A binder for this site on a phosphatase-like protein from Hyphomicrobiales has to match several kinds of chemistry at once: a strand with exposed backbone hydrogen-bonding groups, a glycine-containing turn, and a helix where small nonpolar side chains lie among acidic ones.

Target sequence: MTETPFLRPVRLPQGIAGELWLGPMPGRRRPFDDDMDDLRARKITRIVSLTSLAEIEEKAPSYAIALGGEINIAIVRFPIADFGIPADEVALFALADEAAQHLSGGGNVFVHCAAGIGRTGTFAICILRALGLKTVEAAALVASAGSGPETDAQKALVDRFQAPTRPRQPAETSP

Starting minibinder, 67 residues: RAYYARYYRLTDVRRRPGLTARRFVRRDDDDDDDDDDRATIYDIELTGPATDREDAAEFLREVLSRR

The predicted pose of the binder on its target:
């Protein structure tokens, strides 16, 4: 069976309370409202959008229109060029670490790019690395969800992952 | 960026070298419960290459943990 559902779960390490879901941008392949209903049914608390506004306008115009105020889920936008990596990988790694903390706190995260494969899979591997997995394990779990790096640069990026130096505790006040 | 200004109110801008985050809350939300994060867009912009790892992590946690 080769059908790819809109939402694809990533198996997370034992003890993580939240859920990680991957997929294409909402409204790209199905009506935007149907995709949003699926996100609400999974109680998604955060969307991580890895595409530019221009790419959203081109590929899912109904999503671009809905960004005008019809989305009731928090959205974190961090655009990455199609088939690319960010100019500053340190920012991507920090964002992946923050998403891992959101998951650990019970948040449910949906990550998308255009198709939900290359950029999405790259970021998802970084999230799993931030949760303590090695690259080989993280890549295998993300591949089981149907996503993964699509270029040599994306493959190299996930191998370079380094979690930010941890502060002493969440909401820390000083060293 | 200007796109959000028509439909959302810019409520916070935080800047570090190489990284800017903007928080937008929906402009038409006149409900008394304005603390709902669900009507928020966080736009994370790379403005240069030299992001310090510890600073970026602390910055993003602060920005994204707001309620």

All structures here are computed, and effects on binding are judged from those models rather than measured. Each round makes one substitution in the template, the best design so far.

Round 1 is L to N at position 19, in the binder's second strand, and the variant shows far poorer predicted binding. The leucine only grazes target A91, yet with asparagine the binder cannot be placed reliably. So slight a contact does not explain the loss; the leucine may support the binder's own fold.

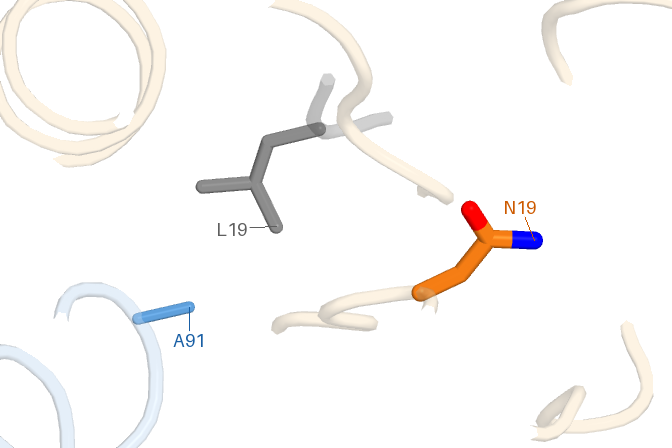
L to N at position 19 near target A91, overlaid on the earlier pose, with the old side chain gray, the new one orange and target residues blue. These views use one predicted model apiece and draw its polar contacts as dashes; the text counts only contacts that most of the models share.

In round 2, Y to V at position 42 is predicted to leave the binder about as potent as the template, and is not kept. Both residues hydrogen-bond through the backbone of the binder's third strand to target I75 and R77, though valine gives up the packing on target V76. The backbone pairing seems to matter more here than the ring.

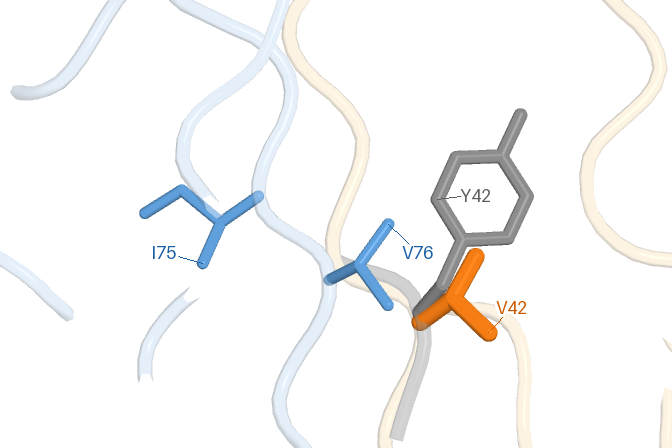
Y to V at position 42, with target I75 and V76.

Y to E at position 8, in round 3, appears to compromise modelled binding severely. This loop tyrosine hydrogen-bonds to the backbone of target L67 and lies against G68 and G69, whereas the glutamate variant finds no dependable pose. Glycines leave backbone exposed for a flat ring to cover, a job probably ill suited to a carboxylate.

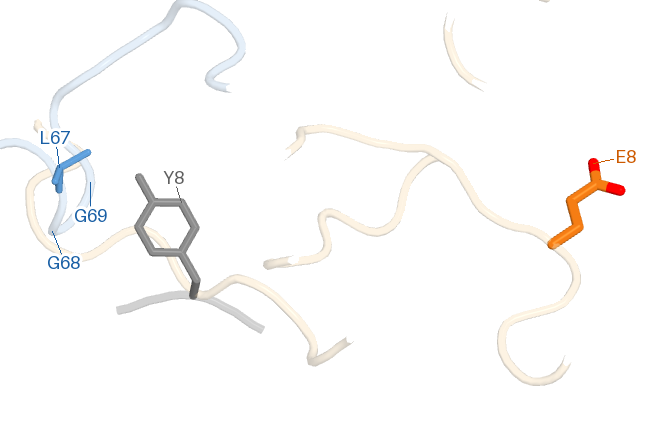
Y to E at position 8, overlaid on the earlier pose, with target L67, G68 and G69.

Carrying I to D at position 44, the round 4 binder is expected to bind far worse than the template. The isoleucine, in the third strand, pairs with the backbone of target R77 and packs against R77 and F78. With aspartate, the placement becomes uncertain. A charged residue that forms strands poorly is likely costly beside a phenyl ring.

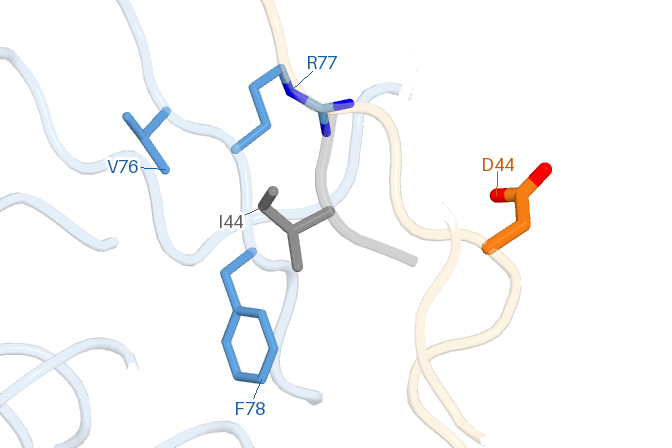
I to D at position 44, overlaid on the earlier pose, with target V76, R77 and F78.

Under round 5's substitution, L to Q at position 60, the predicted interface becomes weaker. From the binder's second helix, leucine rests on target A94 and L95; glutamine yields no trustworthy arrangement. This nonpolar patch presumably offers an amide little in return for shedding its water.

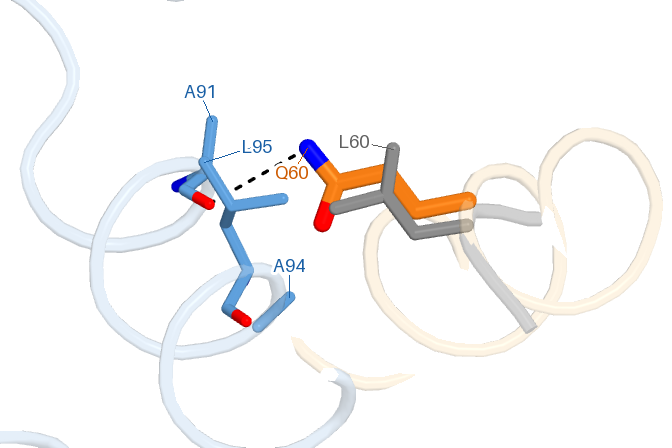
L to Q at position 60, with target A91, A94 and L95.

With D to G at position 37 in round 6, computed affinity moves upward, and the variant becomes the template. The loop aspartate only brushes target A74, and glycine makes no lasting contact. Elsewhere, binder Y3 gains packing on target L53, and binder R53 trades contacts with target V90 and Q162 for F93 and A94, while binder E54 loses packing on target T165. A more flexible, less acidic loop may let the binder settle differently.

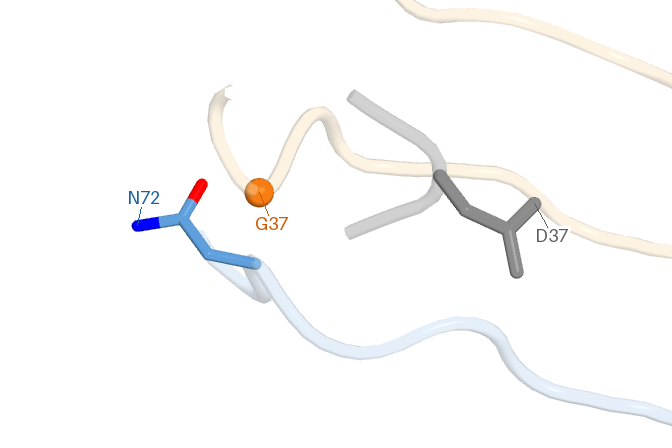
D to G at position 37 near target N72, with the old binder overlaid on the new pose.

The round 7 variant, R to D at position 1, shows essentially unchanged predicted binding and is set aside. Either residue only skims target L53, which may be why this end of the binder tolerates a charge reversal.

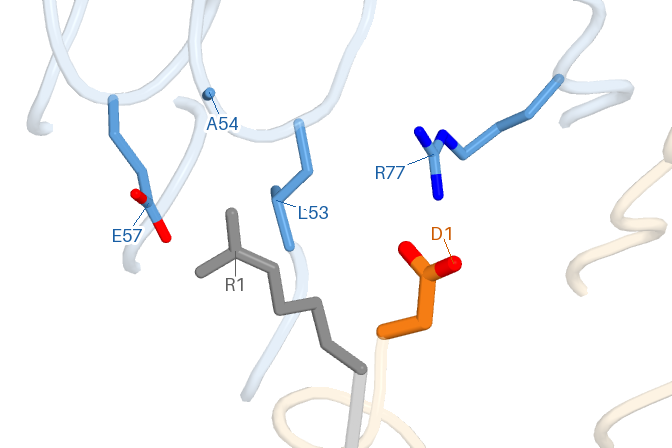
R to D at position 1, with target L53, A54, E57 and R77.

In round 8, A to I at position 56 may render the binder less potent than the template, according to the prediction. Alanine in the second helix lightly touches target A94, and isoleucine adds only glancing contact with V90 and A91. Meanwhile binder R53 loses its packing on target F93 and A94 and its salt bridge to D97. The added bulk plausibly shifts how the helices meet.

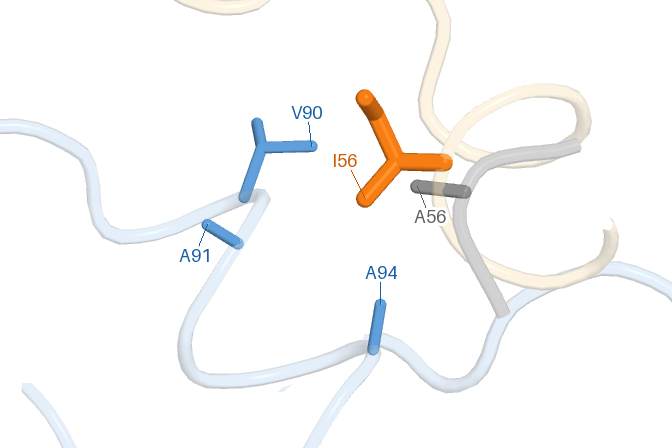
A to I at position 56, with target V90, A91 and A94.

Y to L at position 8, in round 9, appears to compromise predicted binding heavily. In the current template the tyrosine makes only marginal contact with target L67 and G69, yet the leucine variant has no well-defined docking. Hydrophobic character alone seems insufficient here.

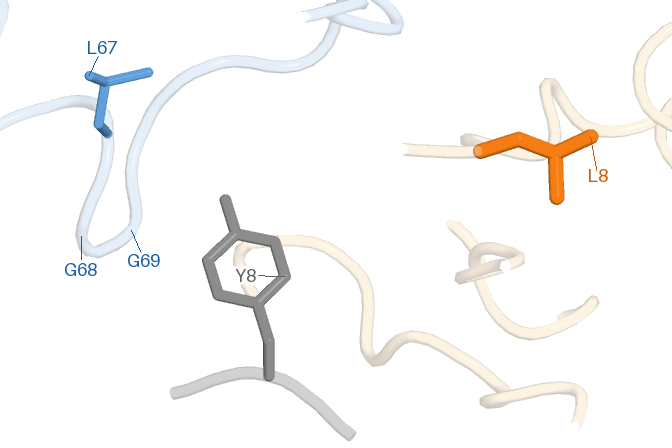
Y to L at position 8, overlaid on the earlier pose, with target L67, G68 and G69.

Carrying E to G at position 54, the round 10 binder is modelled to bind far worse than the template. The glutamate in the second helix just reaches target R166 and R168, and glycine just reaches P164. The larger change is next door, where binder R53 leaves target A94, D97 and F161 for V90 and Q162. Losing an acid near the target's arginines may unseat the helix, and glycine could loosen it further.

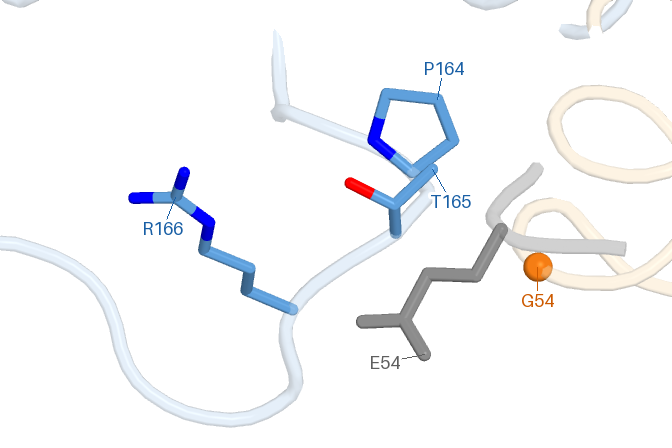
E to G at position 54, with target P164, T165 and R166.

Under Y to N at position 8, in round 11, the interface is predicted to become much weaker. The tyrosine's light contacts with target L67 and G69 again give way to an unreliable pose. With acidic, aliphatic and amide replacements all faring badly, the phenol ring itself seems important, perhaps partly for the binder's own structure.

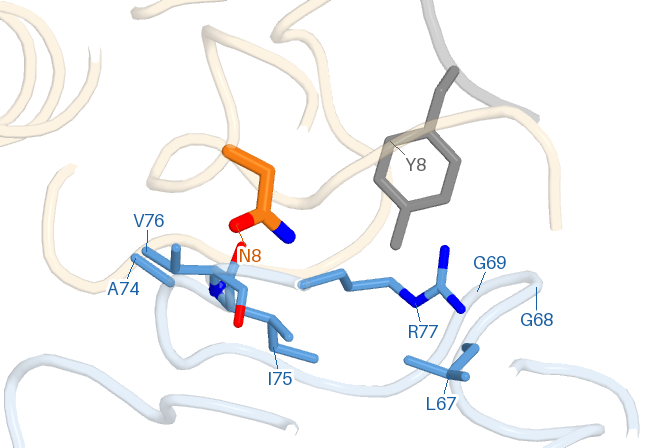
Y to N at position 8, overlaid on the earlier pose, with target L67 to G69 and A74 to R77.

Round 12 brings A to S at position 39, and predicted affinity rises, making this the template. The alanine, in the loop before the third strand, scarcely meets target I71 and N72. Serine hydrogen-bonds to the backbone of I71. A small hydroxyl suits exposed loop backbone, and the new bond likely accounts for the gain.

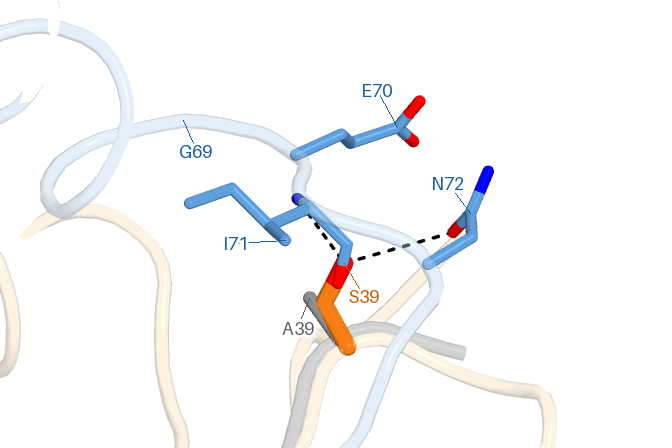
A to S at position 39, with target G69, E70, I71 and N72.

The round 13 variant, E to R at position 54, shows far poorer computed binding. In this template the glutamate hydrogen-bonds to target T165 and to the backbone of T165 and R166. Arginine holds no stable contact, and binder R53 again loses target A94, D97 and F161. Repulsion from target R166 may contribute, but the glycine result suggests that losing the glutamate is damaging in itself.

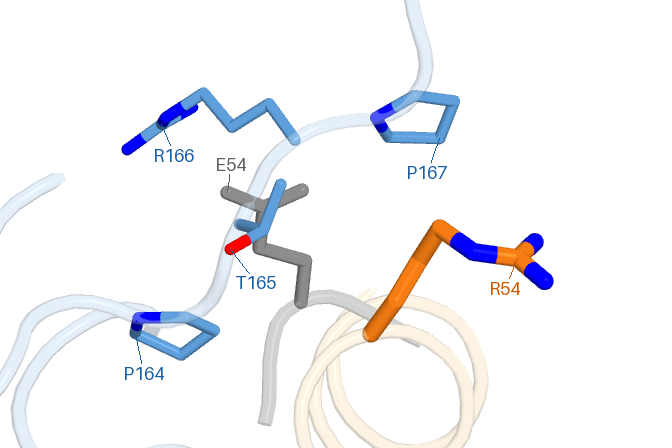
E to R at position 54, with target P164 to P167.

In round 14, L to I at position 19 is expected to make the binder less potent than the template. Both isomers only graze target A91, but binder A50 loses its contacts with target D88 and V90, and binder R53 slips off target F93. Taken with round 1, this suggests that leucine's shape helps position neighboring parts of the binder.

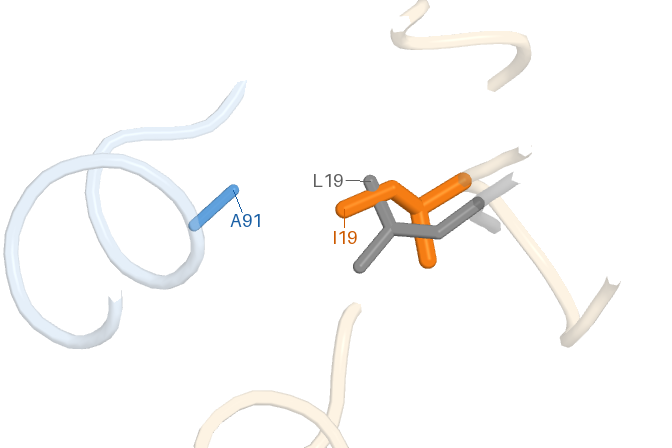
L to I at position 19, with target A91.

I to V at position 44, in round 15, appears to compromise modelled binding sharply. Valine keeps both the backbone pairing with target R77 and the packing on F78, while binder Y8 loses a hydrogen bond to target G69. These contacts do not explain so large a drop, though isoleucine's extra carbon may give a snugger fit.

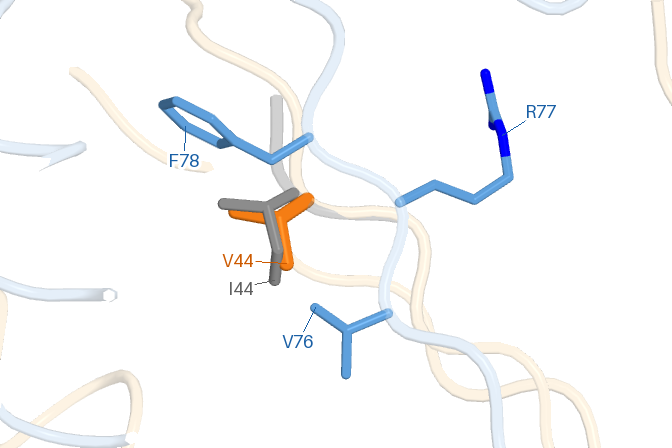
I to V at position 44, with target V76, R77 and F78.

Under T to I at position 40, in round 16, predicted affinity moves upward, and the substitution is kept. Both residues pair the third strand with the backbone of target I75, and binder Y4 loses a hydrogen bond to target R77, so the contacts leave the gain unexplained. Isoleucine retains the branching that suits a strand, and its more nonpolar surface may improve local packing.

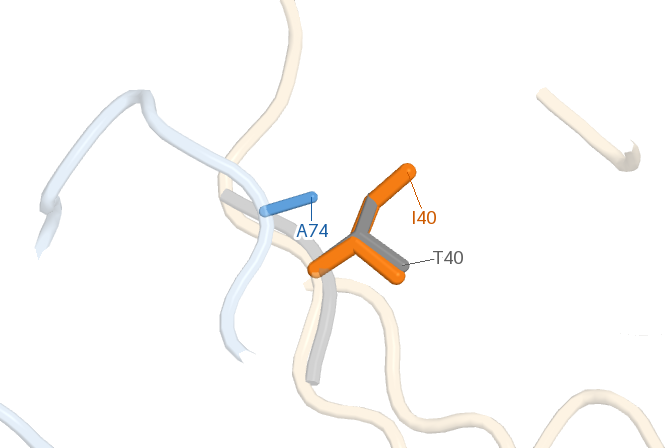
T to I at position 40, with target A74.

The best design overall carries D to G at position 37, A to S at position 39 and T to I at position 40. It is predicted to bind far better than the starting design, with a confidently modelled interface.

Final sequence: RAYYARYYRLTDVRRRPGLTARRFVRRDDDDDDDDDGRSIIYDIELTGPATDREDAAEFLREVLSRR

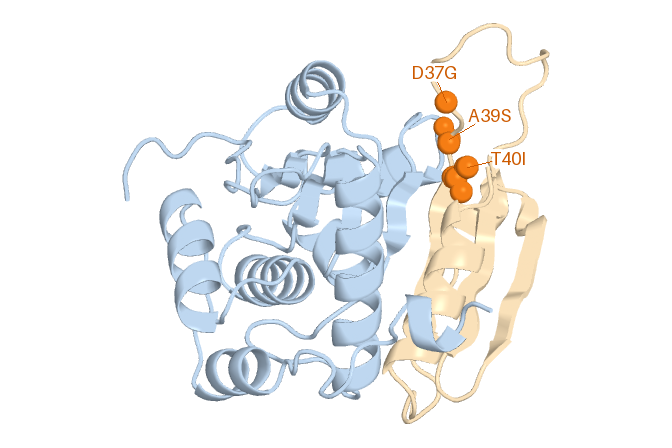
The final complex, with the target pale blue, the binder pale orange and the side chains that differ from the start as orange spheres.

For this target, the predictions favor a binder strand at positions 40 to 44 that pairs with the backbone of target I75 and R77. Isoleucine is preferred at binder positions 40 and 44, the latter against target F78, while position 42 accepts tyrosine or valine. In the preceding loop, they favor glycine at 37 and a serine at 39 that hydrogen-bonds to target I71 and N72.

On one side of that strand, the models favor binder Y8 beside target G68 and G69. On the other, they favor a helix with leucine at 60 against target A94 and L95, a small residue at 56, glutamate at 54, and an arginine at 53 that lies on target F93 and A94 and forms a salt bridge with D97. Binder L19 is best retained despite its slight contact. The changes to avoid, by these predictions, are polar residues at 19, 44 or 60, removal of the ring at 8 or the acid at 54, and bulk at 56; even close nonpolar relatives at 19 and 44 lower the expected affinity.